Biochemist: The target is a DUF1064 domain-containing protein from Phenylobacterium, possibly just one domain of it: MTRKFRNVPTEVDGVTFASRKEARRFGELRLLERAGEISELQIQPAFPLTVNGKLVCKYLADFAYQRGGVRVVEDVKSEITRKHPVYRIKNKLFRAVMGFEITEV

The starting nanobody, numbered sequentially along its chain: QVQLVESGGGLVQAGGSLRLSCVVSGSISSYISIGWYRQAPGKQRELVAAITFGGSILYVDSVKGRFTISKDNAKKTVYLQMNSLKPEDTADYFCNLELLRGYGEEVWGQGTQVTVSS

Modelled complex:
């Protein structure tokens, strides 16, 4: 578990989230999965970002899932974190490599 | 040890209303959600409505606008107000608590039957 974005960690019954906002989002997504509106919910998935056959970095998202046949990758980040240069670069690289945008929640 | 006890089911004519109650006894640590599921004869148990630990509420499409979930923390009770009932709502209704332990550990009530006649 990381402190890359300087959020206060929130632990819920043995599962550690970086913030209260992230923990709240998990509860919402878990219910959507139980309702059948999304599937394949992943917590803190890693996405290798490779350019010309070389691994540049891994993007650590907060959540990923399928909705209506479309893959959604979510970040639940504070405004301070979203302005951090490393985050912004990795976010732009994700779009360039993966061909779709991360949903910012 | 946590126990859930449902009440409020019964026979009602289409278009009518019922209010289900789920009383929670015992100590609850952290949880993902508390809510209502239903199971009609020959069908799988399905989510109806739930409240997350963080206070977010979800309704499945088939009940939106007709059912309302709420809770009273002082009474440790979760309610399901069911309005504009349809024969398709006929089912056993179960209270469920999903714990943030073992991913999917659950506590279930014994259920309360709702029968909606046409």
């Amino acid at each position: 578990m990381t402190r890359k974005f300087r959020n206060v960690p929130t632990e819920v019954d043995g599962v550690t989230f970086a913030s209260r906002k992230e923990a709240r989002r998990f509860g919402e997504l878990r219910l959507l999965e139980r309702a059948g509106e999304i599937s394949e919910l992943q917590i803190q998935p890693a996405f290798p970002l490779t350019v010309n056959g070389k691994l540049v970095c891994k993007y650590l998202a907060d959540f990923a899932y399928q909705r209506g046949g479309v893959r959604v990758v979510e970040d639940v980040k504070s405004e301070i974190t979203r302005k951090h240069p490393v985050y912004r670069i990795k976010n732009k690289l994700f779009r360039a490599v993966m061909g779709f945008e991360i949903t910012e929640v | 040890q946590v126990q859930l006890v449902e009440s409020g089911g019964g026979l009602v004519q289409a278009g009518g209303s019922l209010r289900l109650s789920c009383v929670v006894s015992g100590s609850i640590s952290s949880y993902i959600s508390i809510g209502w599921y239903r199971q009609a004869p020959g069908k799988q148990r399905e989510l109806v409505a739930a409240i997350t630990f963080g206070g977010s509420i979800l309704y499945v499409d088939s009940v939106k606008g007709r059912f309302t979930i709420s809770k009273d923390n002082a009474k440790k009770t979760v309610y399901l107000q069911m309005n504009s009932l349809k024969p398709e709502d006929t089912a056993d209704y179960f209270c469920n608590l999903e714990l943030l332990r073992g991913y999917g550990e659950e506590v279930w009530g014994q259920g309360t039957q709702v029968t909606v006649s046409s």

Structural biologist: Every structure and binding outcome here is computed, and none is measured.

Biochemist: The first step changes the binder's Gly102 to Asp, in CDR3, where glycine has no steady target contact. Tighter or looser binding?

Structural biologist: Neither, really, in the prediction. Aspartate finds no lasting partner either, so the starting sequence remains the working design.

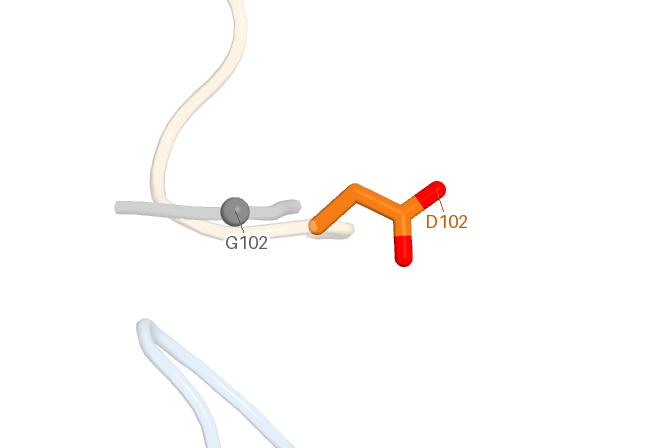
Gly102 to Asp, with the old binder overlaid on the new pose, the old residue gray, the new orange, and no target residue (otherwise blue) near enough to draw. Only one of the repeated predictions is pictured each time, with dashes for its possible hydrogen bonds; the discussion ignores those that don't recur across predictions.

Biochemist: Next are Tyr103 to Arg and Glu106 to Asp, both in CDR3. The tyrosine grazes the target's Arg30, and the glutamate forms a salt bridge with its Arg34. Up, down or flat?

Structural biologist: Predicted binding goes up, and both substitutions are kept. The pose shifts, Asp106 preserves the salt bridge, and Arg103 makes a backbone hydrogen bond with the target's Asp13. That bond may help, but this step cannot apportion credit.

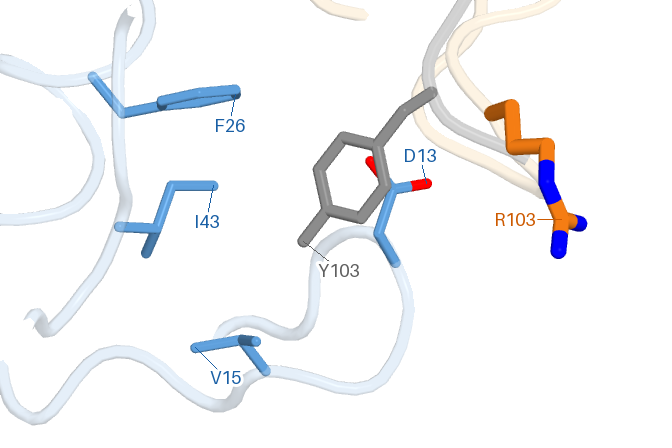
Tyr103 to Arg, beside target Asp13, Val15, Phe26 and Ile43.

Biochemist: Any binding penalty from Ser29 to Thr, in CDR1? The serine has no regular partner.

Structural biologist: None predicted, and no bonus either. Thr29 adds a backbone hydrogen bond with the target's Thr2, apparently worth little. The working design stands.

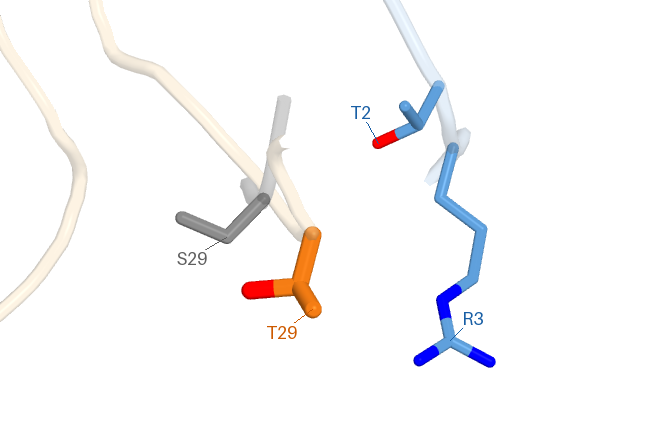
Ser29 to Thr near target Thr2 and Arg3, with the old binder overlaid on the new pose.

Biochemist: Suppose it acquires Phe53 to Ile, Glu98 to Gln, Gly104 to Lys and Asp106 to Glu. On the target, the phenylalanine touches Ala23, the glutamate pairs with Arg30 and Arg34, the glycine brushes Arg30, and the aspartate pairs with Arg34. Which way would binding move?

Structural biologist: Sharply downward, most likely; the model cannot place this variant reliably, and it is dropped. Removing an acid and adding a lysine near the target's arginines plausibly spoils the charge match, though no substitution is isolated.

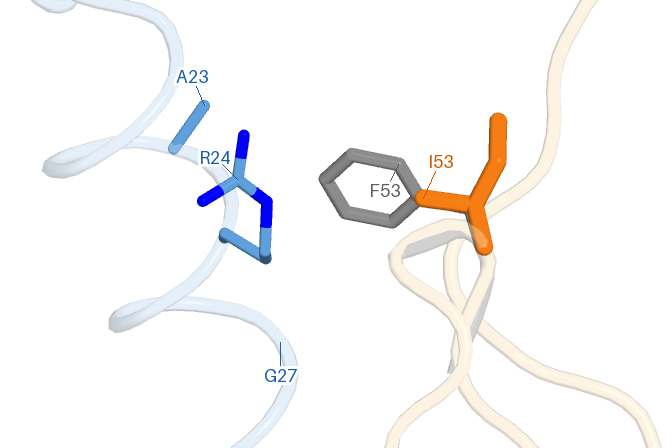
Phe53 to Ile near target Ala23, Arg24 and Gly27, with the variant overlaid on the earlier pose.

Biochemist: Verdict on Gly54 to Trp, in CDR2? The glycine only skims the target's Arg24.

Structural biologist: Beneficial, by prediction, and it joins the working design. Trp54 lies against the target's helix at Ala23, Arg24, Phe26 and Gly27. With no side chain at target Gly27, the broad ring probably has room to bury surface, outweighing the contacts that the binder's Ser33 and Phe53 give up.

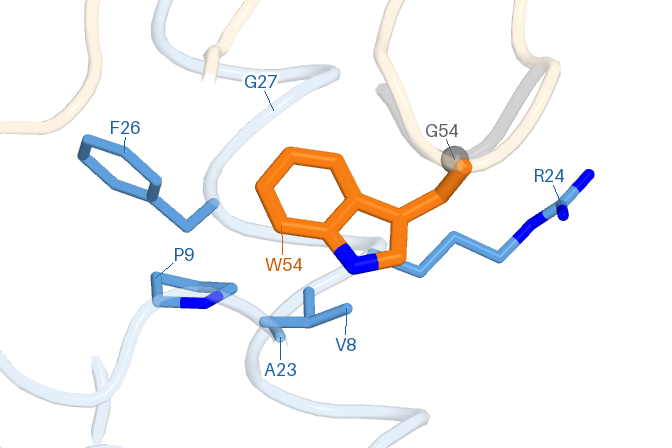
Gly54 to Trp, among target Val8, Pro9, Ala23, Arg24, Phe26 and Gly27.

Biochemist: Now Ser29 to Thr, Leu100 to Tyr, Gly102 to Tyr and Glu105 to Lys. The leucine rests on the target's Val12, the glycine grazes its Asp13, and the other two have no steady contacts. Claim: this variant binds better. Agree or disagree?

Structural biologist: Agree, it is predicted to bind better, and all four are kept. Tyr100 meets the target's Pro9 and Glu11, hydrogen-bonding to the latter's backbone. Target Asp13 gains contact with Tyr102, a backbone hydrogen bond with Arg101 and a salt bridge with Arg103. Thr29 makes only glancing contacts, and Lys105 nothing steady. A fuller grip on this target loop may explain the group's gain.

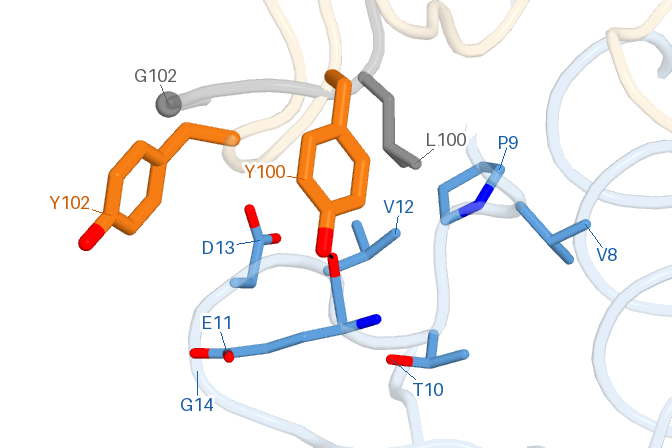
Leu100 to Tyr and Gly102 to Tyr, along the target loop from Val8 to Gly14.

Biochemist: What about Arg103 to Tyr? The arginine now forms salt bridges with the target's Asp13 and Glu33, hydrogen-bonds to its Leu41 backbone, and lies against its Phe26 and like-charged Arg30. Tighter or looser?

Structural biologist: Looser, the model says, so arginine stays. Tyrosine still touches target Phe26 and Arg30 and hydrogen-bonds to Glu33, but cannot form salt bridges. The binder's Arg101 and Tyr102 also release target Asp13. Positive charge between the two acids seems to anchor CDR3.

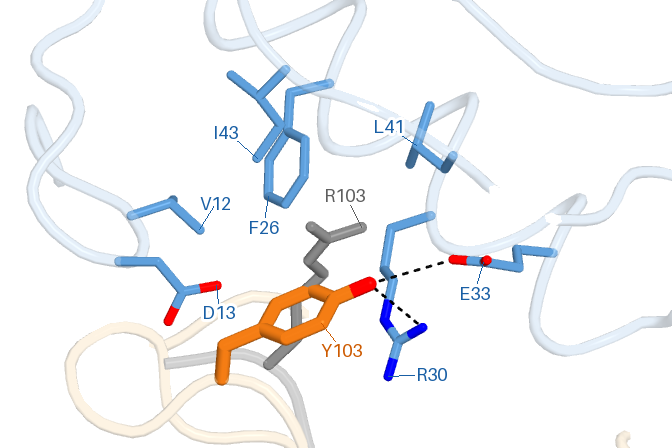
Arg103 to Tyr, surrounded by target Asp13, Phe26, Arg30, Glu33 and Leu41.

Biochemist: And Arg103 to Trp, replacing that same network: up, down or flat?

Structural biologist: Down in the prediction, and not kept. Tryptophan reaches the target's Val12, Phe26, Arg30, Leu41 and Ile43, but the salt bridges vanish and its neighbours again let go of target Asp13. Hydrophobic contact evidently fails to replace the polar network.

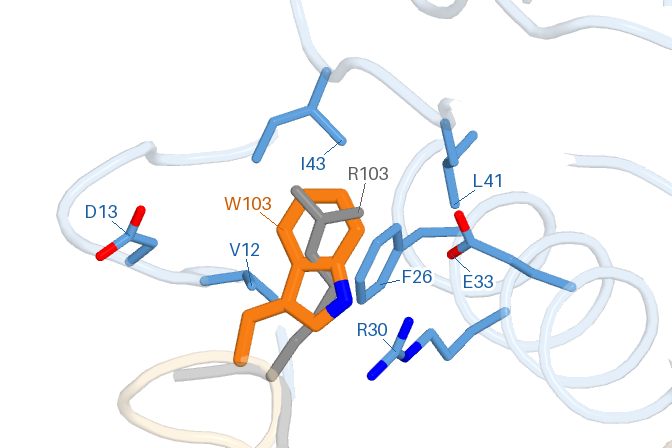
Arg103 to Trp, amid target Val12, Phe26, Arg30, Leu41 and Ile43.

Biochemist: Any penalty from Tyr31 to Phe, Ile57 to Leu, Tyr102 to Ser and Arg103 to Ser? The first two brush the target's Pro9 and Leu31, respectively, and the others hold its Asp13.

Structural biologist: Yes, a predicted penalty, so we discard them. None of the new residues keeps a steady contact, and Arg101 loses its backbone bond. The serines are probably too short to hold the target loop, though the other substitutions may contribute.

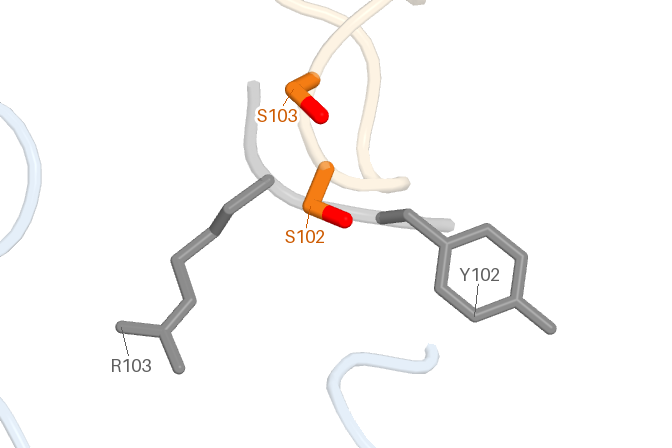
Arg103 to Ser and Tyr102 to Ser, with the old binder overlaid on the new pose and no target residue in drawing range.

Biochemist: Imagine Ile32 to Arg, Phe53 to Tyr, Ile57 to Phe and Tyr100 to Trp. In order, the old residues meet the target at Phe26, at Val8 and Pro9, lightly at Leu31, and at Pro9 and Glu11. Where would binding go?

Structural biologist: Far downward, most likely, and the set is rejected. No dependable pose emerges, so there are no new contacts to interpret. Every replacement is larger, making crowding a reasonable guess.

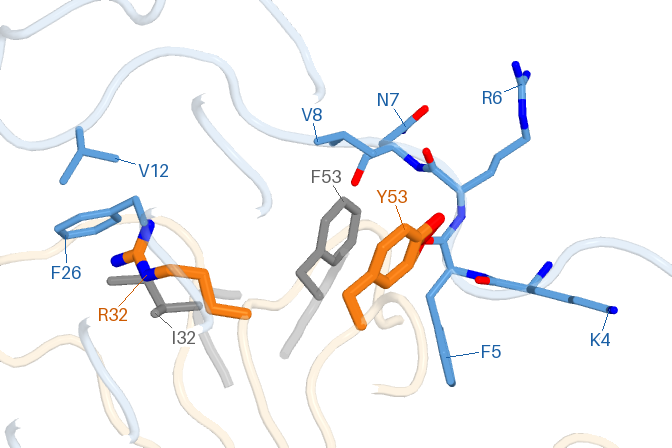
Phe53 to Tyr and Ile32 to Arg, near target Phe5, Arg6, Val8, Val12 and Phe26.

Biochemist: Verdict on Thr29 to His with Tyr31 to Met? The threonine skims the target's Phe5, Arg6 and Asn7, and the tyrosine its Pro9.

Structural biologist: Computed to be detrimental, and neither is kept. Both positions lose touch, while the binder's Phe53 and Trp54 come away from target Pro9. CDR1 may help position those CDR2 rings.

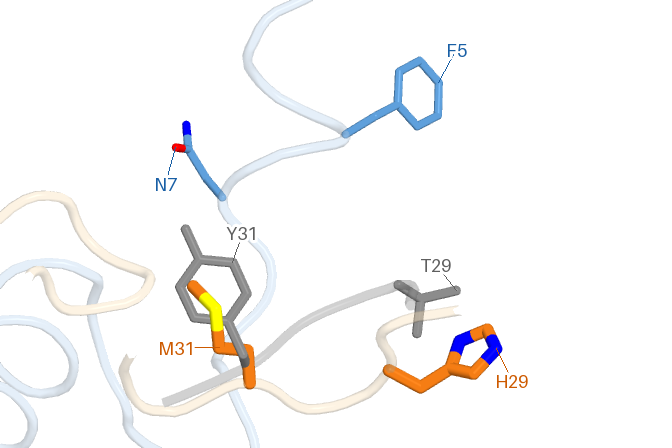
Thr29 to His and Tyr31 to Met, near target Phe5 and Asn7.

Biochemist: Take Thr29 to Val with Gly55 to Ser. The threonine has those same light contacts, and the glycine brushes the target's Arg24. I claim better binding. Agreed?

Structural biologist: No, it is predicted to bind worse, so the working design holds. Neither newcomer has a steady partner, and the framework's Leu47 leaves target Arg34. These small contact changes don't clearly explain the loss.

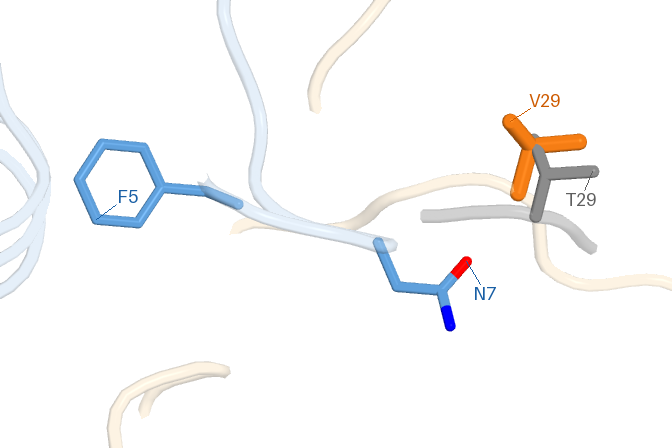
Thr29 to Val, beside target Phe5 and Asn7.

Biochemist: Ser56 to His changes a CDR2 residue that hydrogen-bonds to the target's Glu28. Tighter or looser?

Structural biologist: Neither, as modelled, and serine stays. Histidine rests against that glutamate instead, perhaps making up in surface contact what it loses in hydrogen bonding.

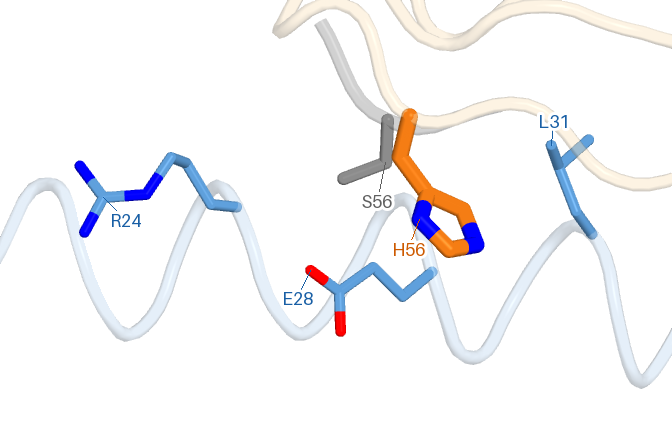
Ser56 to His, near target Arg24, Glu28 and Leu31.

Biochemist: Next come Tyr31 to Met, Gly55 to Thr, Asn96 to Val and Tyr100 to Ser. The first three graze the target's Pro9, Arg24 and Arg34, respectively, while the last holds its Pro9 and Glu11. Up, down or flat?

Structural biologist: Down, by computation, and they are left out. The pose shifts, and Ser100 hydrogen-bonds to target Asp13 instead. The binder's Arg101 loses its backbone bond and approaches the target's like-charged Arg30. Losing the ring at binder position 100 may loosen the loop contact, but it isn't tested alone.

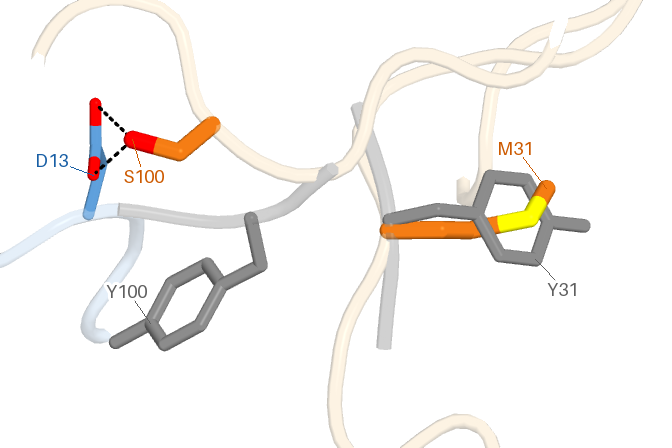
Tyr100 to Ser and Tyr31 to Met, with target Asp13 drawn and the old binder overlaid on the new pose.

Biochemist: Does Leu58 to Val, in CDR2, carry a penalty? The leucine sits against the target's Leu31 and Leu32.

Structural biologist: Yes, a predicted one, so leucine remains. Valine reaches only target Leu31, and the binder's Arg101 and Arg103 lose contacts too. This hydrophobic patch seems to need the longer side chain.

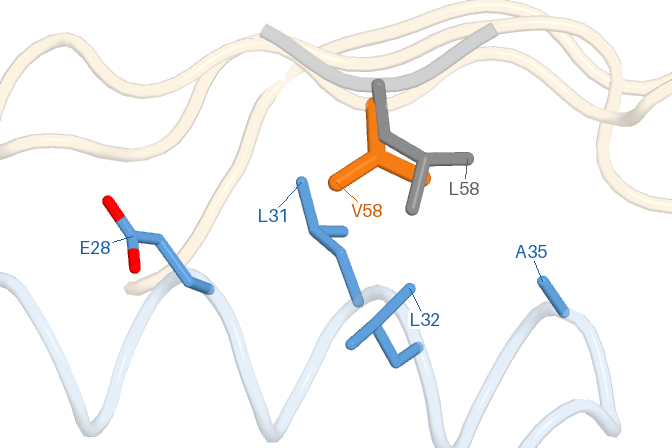
Leu58 to Val, facing target Glu28, Leu31, Leu32 and Ala35.

Biochemist: If the working design acquires Ser30 to Gly and Tyr102 to Arg, where does binding move? The serine touches the target's Pro9, and the tyrosine its Asp13.

Structural biologist: Probably nowhere; the prediction is flat, and we keep neither. Both contacts become glancing, and Arg102 forms no salt bridge, which suggests these positions are secondary.

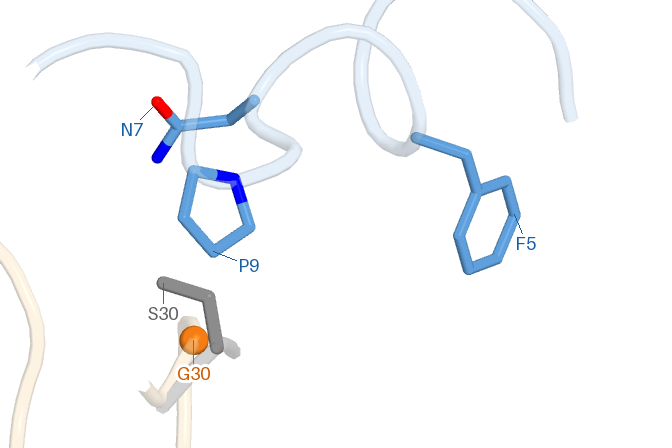
Ser30 to Gly, near target Phe5, Asn7 and Pro9.

Biochemist: Your verdict on Phe53 to Arg, Trp54 to Asp, Leu58 to Val and Arg103 to Tyr? The rings cover the target's Val8, Pro9 and helix around Gly27, the leucine its Leu31 and Leu32, and the arginine bridges its Asp13 and Glu33.

Structural biologist: Strongly detrimental in the model, and discarded. The pose shifts, Arg53 and Tyr103 have no steady partners, Asp54 touches only target Arg24, and Val58 only target Leu31. Several anchors weaken together, which probably explains the size of the drop.

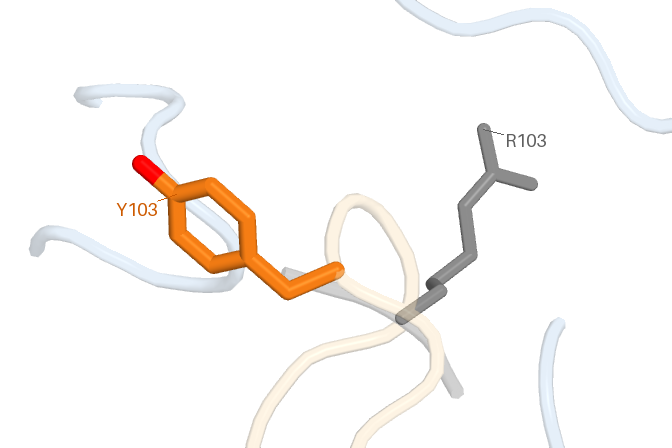
Arg103 to Tyr, with the old binder overlaid on the new pose and no target residue close enough to show.

Biochemist: Ala50 to Met alters a CDR2 residue lying against the target's Leu31. Claim: it makes a better binder. Do you agree?

Structural biologist: I disagree; predicted binding is much worse, and alanine stays. Methionine still touches that leucine, but the pose shifts. Leu47 leaves target Arg34, and Arg101 trades its backbone bond with target Asp13 for a salt bridge, beside the like-charged target Arg30. There seems to be too little room for methionine.

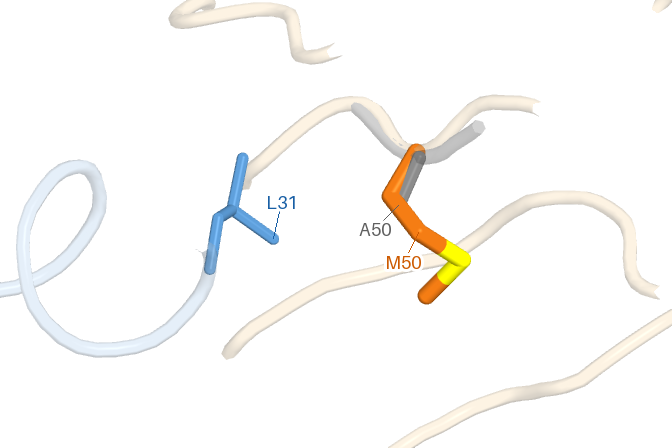
Ala50 to Met, against target Leu31.

Biochemist: Consider Ser56 to Ile with Arg103 to His. The serine hydrogen-bonds to the target's Glu28, and the arginine links its Asp13, Glu33 and Leu41. Tighter or looser?

Structural biologist: Much looser, as predicted, so neither is adopted. Ile56 touches the glutamate without a hydrogen bond, and His103 holds only target Asp13. The pose shifts, taking Phe53 and Trp54 off target Pro9. Shorter and mostly uncharged, histidine probably cannot do arginine's job, though isoleucine may share the blame.

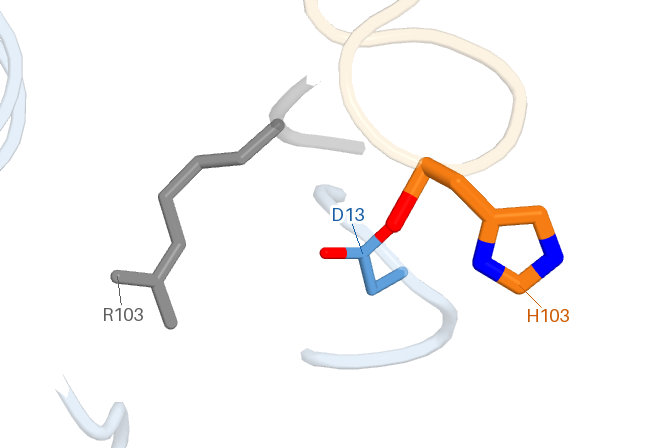
Arg103 to His near target Asp13, with the old binder overlaid on the new pose.

Biochemist: Which design comes out best overall?

Structural biologist: The one from the sixth step, with a confidently modelled interface and far better predicted binding than the start: QVQLVESGGGLVQAGGSLRLSCVVSGSITSYISIGWYRQAPGKQRELVAAITFWGSILYVDSVKGRFTISKDNAKKTVYLQMNSLKPEDTADYFCNLELYRYRGKDVWGQGTQVTVSS

It carries Ser29 to Thr, Gly54 to Trp, Leu100 to Tyr, Gly102 to Tyr, Tyr103 to Arg, Glu105 to Lys and Glu106 to Asp.

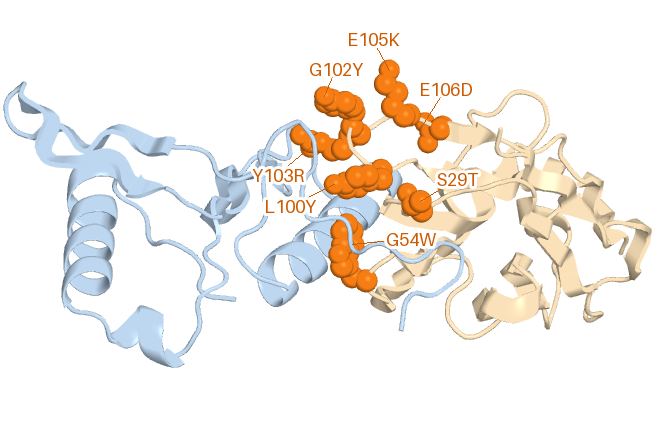
The final complex, with the target pale blue, the binder pale orange, and side chains that differ from the start as orange spheres.

Biochemist: So what does this target want from a binder?

Structural biologist: The predictions favor a grip on both its helix and the loop from Val8 to Asp13. Single substitutions support tryptophan at binder position 54 over target Gly27, arginine at 103 between target Asp13 and Glu33, leucine at 58 against target Leu31 and Leu32, and a small alanine at 50. With less direct evidence, they favor Phe53 and Tyr100 around target Pro9, and the acids Glu98 and Asp106 facing the target's helix arginines. Binder positions 30, 56 and 102 tolerate some change. The things to avoid are bulk at 50, shortening 58, and giving up the charge at 103, even for a large aromatic ring.